Scientist: What is the target?

Colleague: A bacterial protein from Cyanophyceae that contains an EndoU nuclease domain. The sequence may cover just one domain of it.

Scientist: The target sequence is: MAGVDFTLRDGRVEDAACPVDFQEQSRSVQRVSDIDRTVDYPCPPPLNEDPNKAIVATQNFQDRTLCVGGKTILFTKDRMIKTLERHHNEFYRRPGSITSFFPHNPSVEDIFQIAQQVLNQNISEIRNLRPTGPWPALRAFIDGVEYRVGVTNGLVVTVFPEDQPGICTI

The starting design, an 81-residue minibinder, is: GLFDNVSDEDFEEYRQRFAREAERIRREYRRPGLSRRQKRRIALEANKLLEENVDFVLEIRRRRGENPDMDIDELPRELLQ

Structure prediction before any mutation:
Amino acid sequence: MAGVDFTLRDGRVEDAACPVDFQEQSRSVQRVSDIDRTVDYPCPPPLNEDPNKAIVATQNFQDRTLCVGGKTILFTKDRMIKTLERHHNEFYRRPGSITSFFPHNPSVEDIFQIAQQVLNQNISEIRNLRPTGPWPALRAFIDGVEYRVGVTNGLVVTVFPEDQPGICTI
Amino acid sequence: GLFDNVSDEDFEEYRQRFAREAERIRREYRRPGLSRRQKRRIALEANKLLEENVDFVLEIRRRRGENPDMDIDELPRELLQ
Repeated sequence: MAGVDFTLRDGRVEDAACPVDFQEQSRSVQRVSDIDRTVDYPCPPPLNEDPNKAIVATQNFQDRTLCVGGKTILFTKDRMIKTLERHHNEFYRRPGSITSFFPHNPSVEDIFQIAQQVLNQNISEIRNLRPTGPWPALRAFIDGVEYRVGVTNGLVVTVFPEDQPGICTI
Repeated sequence: GLFDNVSDEDFEEYRQRFAREAERIRREYRRPGLSRRQKRRIALEANKLLEENVDFVLEIRRRRGENPDMDIDELPRELLQ
């Protein structure tokens, strides 16, 4: 087991407690090259044909746990890759879908912070949600752009910008 | 799987809520007199709903015995029919 000891008490496995208050996680220096934020892309961006691009960009993004409103929420590497390939100018590989694209070519860490900020701005609603099932879409404005986060059974499913002026939507 | 700890009663409640939202979108899409741009906007809302709930939609399909290999990018077309 990778670094977590499960302790059996009365026959059940116990997980580490989720802190009551929201916590910011510090990020160490990324070992992969940062995404070039100054590159302008057309709408739609060209199809990225290299499946390894998103894999390399996320190689240091381990599955991360967020604690918001007393709920434990998981953002996995797999879901980050899928988010990049559907919604990011540099990594776009899912043609045939109607979709929107992140402005400003955010890094992987920027996308995680967007998701965290959207969730934190909805902390009162999240406190009242059931821990299971699909949640209603959660939305917030981050630096003038409205984003949407989907969560099901504590798993971040996706994050992307809403259709609004200045957002590439195809 | 992801839904193993969700009771059948709760799952059915979630399914009914999802079905009501999907039906609302479908009804809007079928209104007569919509422009191409208006239909595109409603299709975008369908796609957003399906993407946010993709795991739930796939589980609904699995419980109904539907094709597990379906391309999830075809789901918006199915929803809008």

Where does it sit?

Colleague: Across target strands bearing R148, L155, V157, T158 and F160, beside the helical residues R79, R86 and H87, and against loops around I98, R130 to P134, and N153. The binder meets this site mainly with its second helix, first helix and opening loop. All structures and binding changes here are computed, not measured.

Scientist: Would L2->R, in the binder's opening loop, make a stronger or a weaker candidate?

Colleague: Far weaker, the prediction says. L2 rests against the target's N153 and hydrogen-bonds to it through the backbone. With arginine, the model finds no reliable placement for the binder. A positive charge may be unwelcome with the target's R79 nearby. We keep leucine.

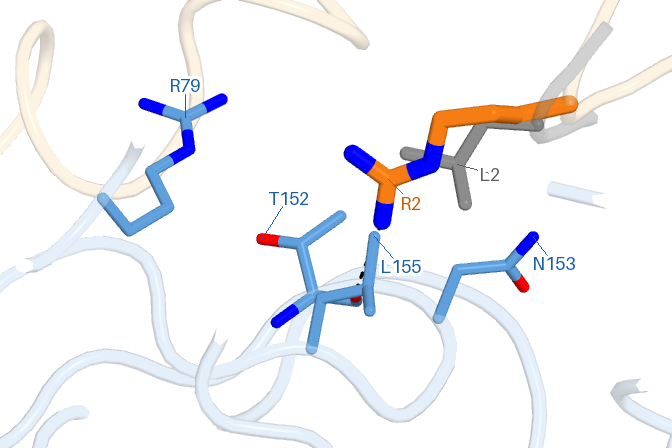
L2->R near target R79, T152, N153 and L155, with the old side chain gray, the new one orange and target residues blue. Throughout, dashed lines are the polar contacts of just the one model drawn; the discussion ignores those that don't recur across predictions.

Scientist: Would E45->L, in the second helix, be preferred over the incumbent?

Colleague: No, the incumbent is predicted to bind better. E45 forms a salt bridge with the target's R148, although it also lies near the target's negative E162. Leucine makes no lasting contact, and the bridge from binder E51 to target R86 disappears too. The attraction seems worth more than relief from the repulsion, so glutamate stays.

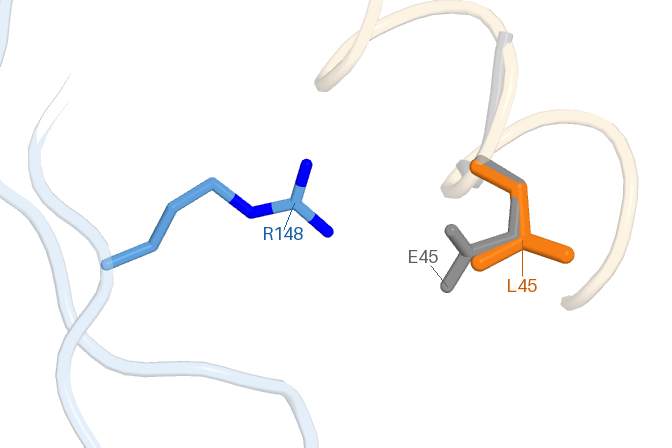
E45->L beside target R148.

Scientist: What is the net effect of F3->I, in the opening loop?

Colleague: A large predicted loss. The F3 ring lies against the target's T152 and N153, whereas the isoleucine variant has no dependable pose. Perhaps a smaller, branched side chain cannot replace that broad, flat surface. The swap is dropped.

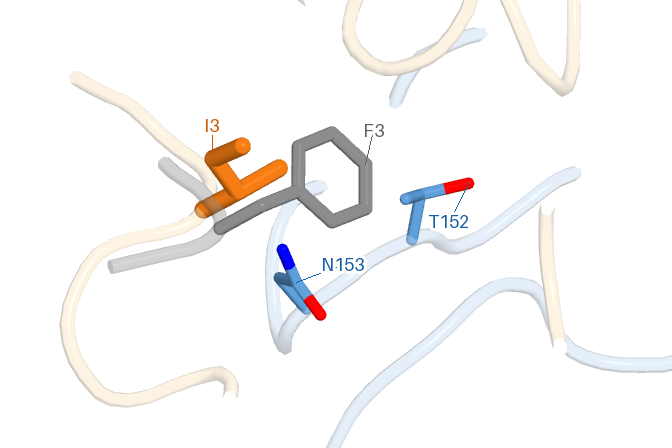
F3->I with target T152 and N153.

Scientist: Is the V54->L variant, in the second helix, stronger or weaker?

Colleague: Weaker, it seems from the model. V54 only grazes the target's R79 and V157. The longer leucine holds no contact, and binder D73 loses its salt bridge to target R94. Leucine might disturb how the helix sits, but such faint contacts explain little. Valine remains.

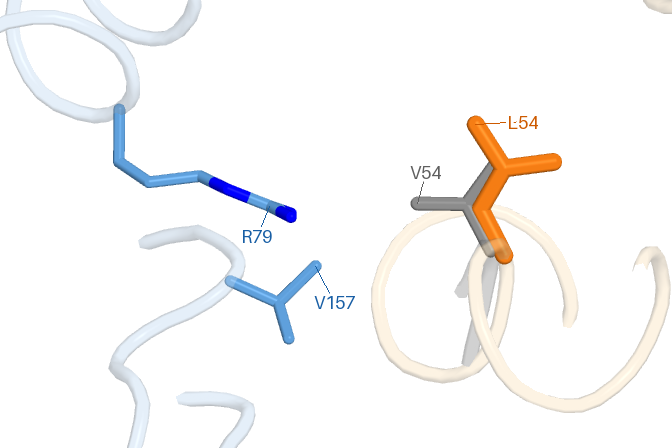
V54->L near target R79 and V157.

Scientist: Would E52->R, on the same helix, be preferred?

Colleague: No, the incumbent is expected to bind far better. E52 leans on the target's A137 and pairs with R148. Arginine puts positive against positive, a likely reason that no convincing pose emerges. Glutamate is retained.

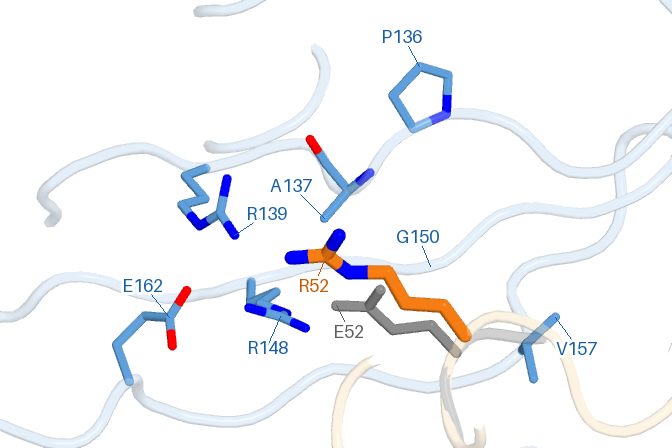
E52->R laid onto the earlier design's pose, with target residues including A137, R139 and R148.

Scientist: What does D55->F, further along that helix, do to binding overall?

Colleague: It gives a predicted net gain. Aspartate forms a salt bridge with the target's R79. Phenylalanine gives that up but packs against R79, L155 and V157, while binder L2 also reaches L155. Covering this hydrophobic patch plausibly helps, and arginine offers a ring some surface to lie on as well. This variant becomes the incumbent.

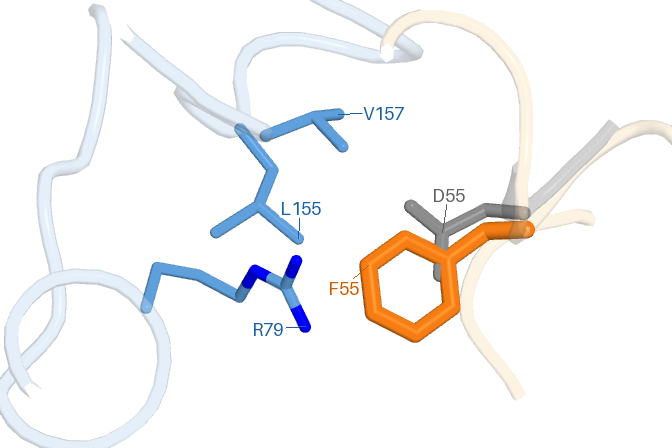
D55->F with target R79, L155 and V157.

Scientist: Would L49->F, also in the second helix, be stronger or weaker?

Colleague: Neither; it is modelled as equivalent. L49 has no persistent target contact, and phenylalanine just brushes the target's R148. Elsewhere, binder L44 gains contact with target T99 while binder E52 loses target G150. Extra bulk at this fringe appears to buy little, so leucine stays.

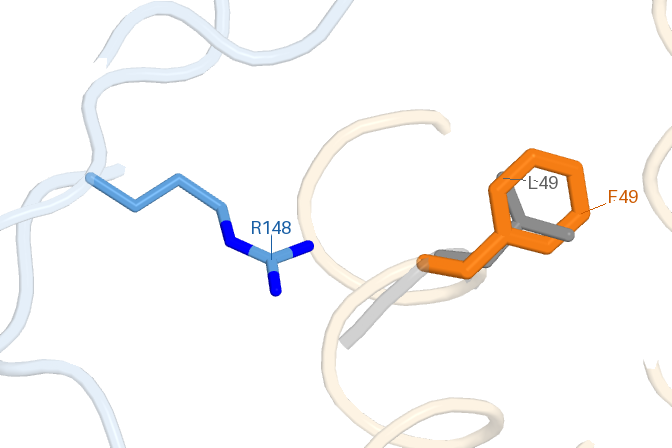
L49->F near target R148.

Scientist: Would P76->A, in the third helix, be preferred over the incumbent?

Colleague: Yes, it is predicted to bind better, and it takes over as incumbent. Yet neither residue keeps contact with the target. The binder's R40, L44 and E52 gain packing against target I98, T99 and R148, respectively. Meanwhile L2 leaves target L155, N47 loses its hydrogen bond to the target's I98 backbone, and D73 loses its bridge to target R94. Alanine generally suits helices better than proline, so the effect may come through the binder's fold. The contacts alone do not settle it.

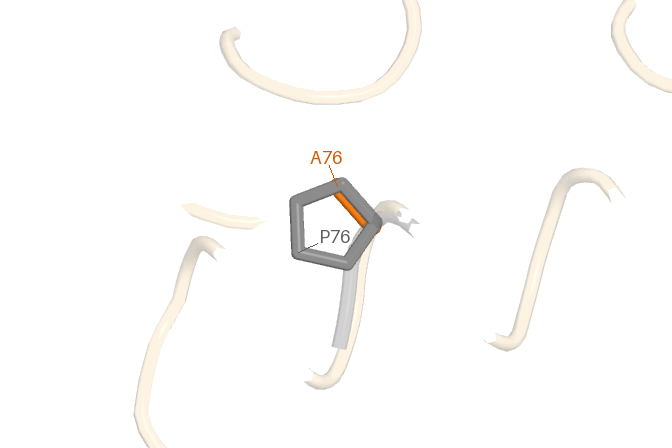
P76->A, with no target residue close enough to be drawn.

Scientist: What is the net effect of E51->G, in the second helix?

Colleague: A large loss in computed binding. E51 packs against the target's R86, H87, T158 and F160, forming a salt bridge with R86 and hydrogen bonds with H87 and T158. With glycine, the binder has no reliable pose. Removing the side chain erases that network and may loosen the helix too. We keep glutamate.

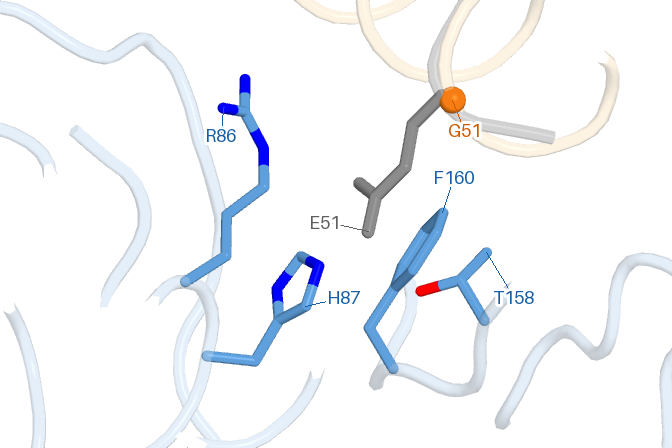
E51->G laid onto the earlier design's pose, with target R86, H87, T158 and F160.

Scientist: Would F55->D, restoring the original residue, be stronger or weaker?

Colleague: Neither; the prediction is about level. Aspartate recovers the bridge to the target's R79 in place of the ring's packing on R79, L155 and V157. Binder Y14 also loses packing on target R130, and binder E52 on target R148 and G150. So the ring's earlier advantage does not show with A76 present, which suggests that either charge pairing or packing can serve here. The incumbent keeps F55.

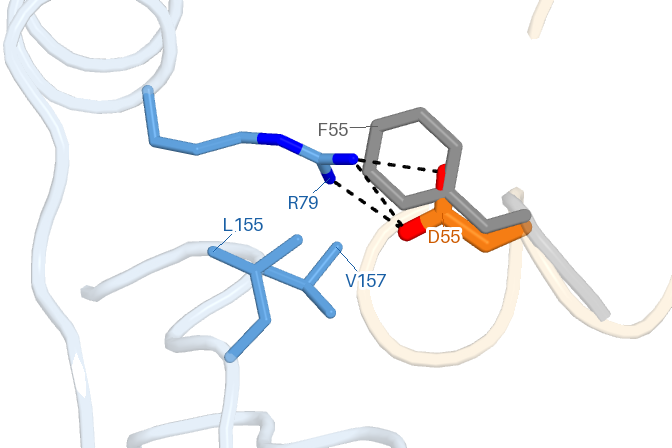
F55->D with target R79, L155 and V157.

Scientist: Would E13->R, in the first helix, be preferred?

Colleague: No; neither is predicted to bind better. A salt bridge to the target's R130 turns into two positive charges close together, with no evident cost. The contacts do not explain that, although binder D10 also pairs with R130 and may suffice. E13 stays.

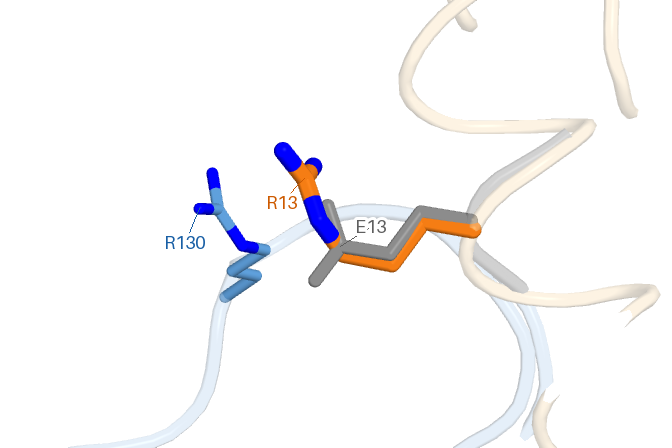
E13->R beside target R130.

Scientist: What is the net effect of F3->W, back in the opening loop?

Colleague: Essentially none, by the model. Tryptophan lies against the target's T152 and N153 just as phenylalanine does, though binder R40 slips off target I98. Taken with the isoleucine result, this suggests a need for an aromatic face, with no reward for a larger one. F3 remains.

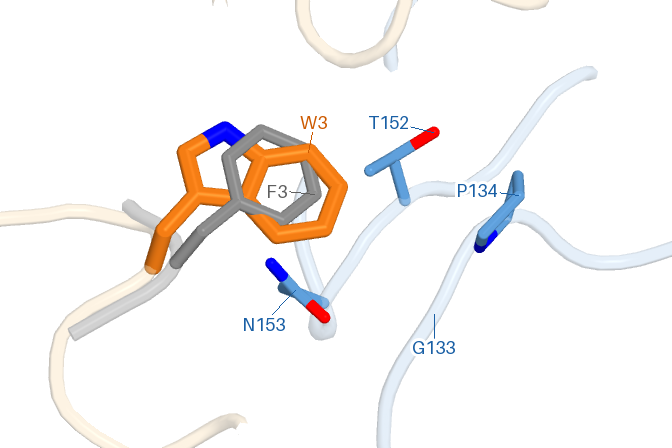
F3->W with target G133, P134, T152 and N153.

Scientist: Would Y14->F, in the first helix, make a stronger or a weaker candidate?

Colleague: It seems equivalent in the prediction. Both rings pack on the target's R130, T132, G133 and P134, but only tyrosine hydrogen-bonds to T132 and its backbone. In the variant, binder R41 gains a salt bridge to target D163, and binder F3 loses target N153. The hydroxyl looks dispensable, unless the new bridge masks its loss. Tyrosine stays.

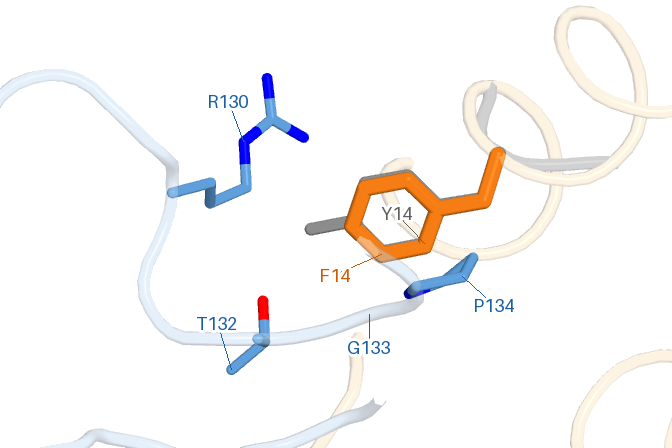
Y14->F with target R130, T132, G133 and P134.

Scientist: Would R40->K, in the second helix, be preferred over the incumbent?

Colleague: No; their expected binding is about the same. Arginine rests on the target's I98, while lysine rests on I170. Both are long and positive, and trading one packing partner for another seems to matter little. R40 is kept.

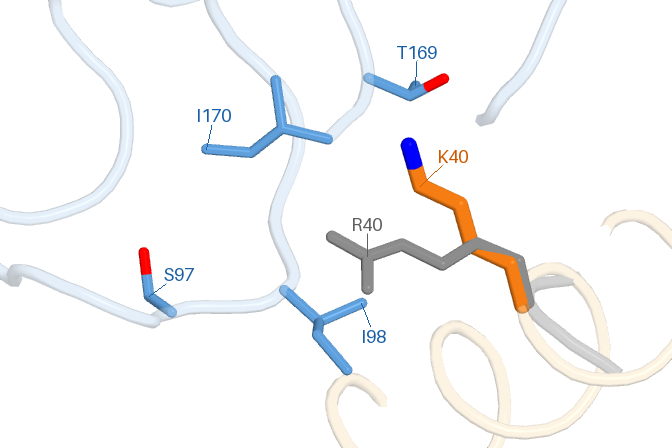
R40->K near target S97, I98, T169 and I170.

Scientist: And the net effect of L44->V, a turn further along?

Colleague: No real change is predicted. Leucine touches the target's I98, T99, D163 and T169; the shorter valine keeps only I98 and T169. Binder D73 gains a hydrogen bond to the target's I98 backbone, binder N47 loses one to target R86, and binder E52 loses packing on target R148. Binder K48 also escapes the like charge of R148. These shifts may cancel out, and leucine stays.

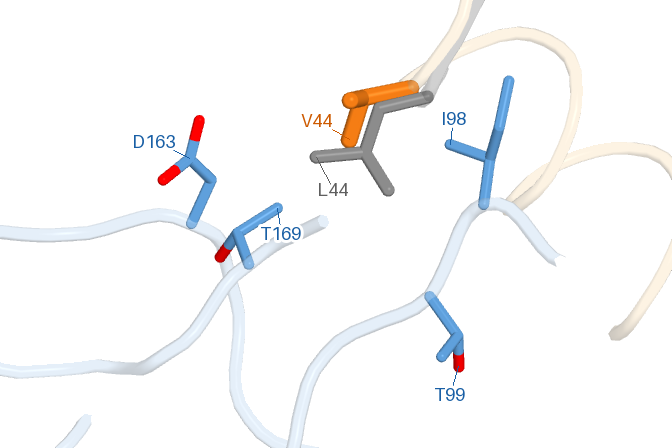
L44->V with target I98, T99, D163 and T169.

Scientist: Would E52->K, in the same helix, be stronger or weaker?

Colleague: Far weaker, according to the model. In the incumbent, E52 packs on the target's A137, R148 and G150 and forms a salt bridge with R148. Lysine, like arginine, leaves no credible pose, which points to the positive charge as the shared problem. Glutamate stays.

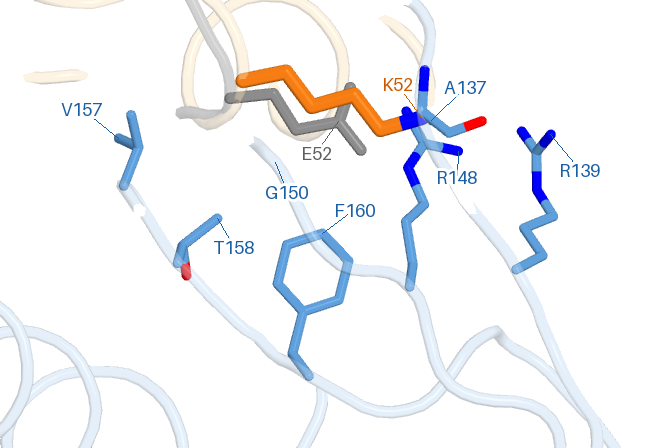
E52->K laid onto the earlier design's pose, with target residues including A137, R139, R148 and G150.

Scientist: Which design comes out best overall?

Colleague: The one carrying D55->F and P76->A. Its modelled interface is confident, and it is predicted to bind far better than the start. Its sequence is: GLFDNVSDEDFEEYRQRFAREAERIRREYRRPGLSRRQKRRIALEANKLLEENVFFVLEIRRRRGENPDMDIDELARELLQ

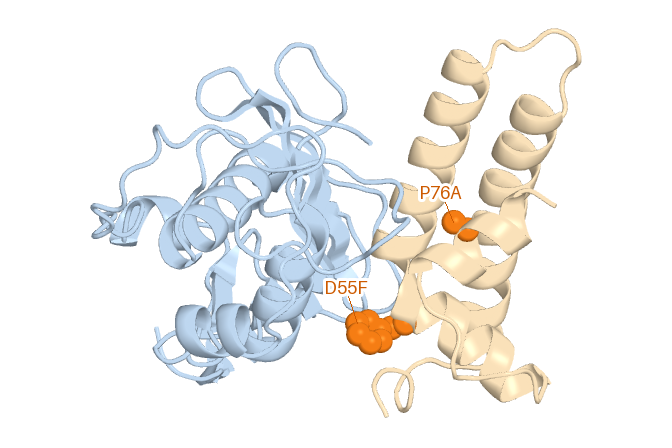
The final complex, with the target pale blue, the binder pale orange and the side chains that differ from the start as orange spheres.

Scientist: So what does this target want from a binder?

Colleague: The predictions favor acidic side chains on the binder's second helix: E51 toward the target's R86, H87 and T158, and E52 and E45 toward its R148. In the opening loop, they favor leucine at 2 and an aromatic ring at 3, against the target's N153 and T152. Valine is preferred to leucine at 54, and alanine to proline at 76, away from the interface.

Binder position 55 can take a ring over the target's R79, L155 and V157, though aspartate does about as well alongside A76. Either ring tried at 14 covers the target loop from R130 to P134, and positions 13, 40, 44 and 49 tolerate the swaps tried. Above all, the predictions argue against a positive charge at 52, glycine at 51, arginine at 2 and isoleucine at 3.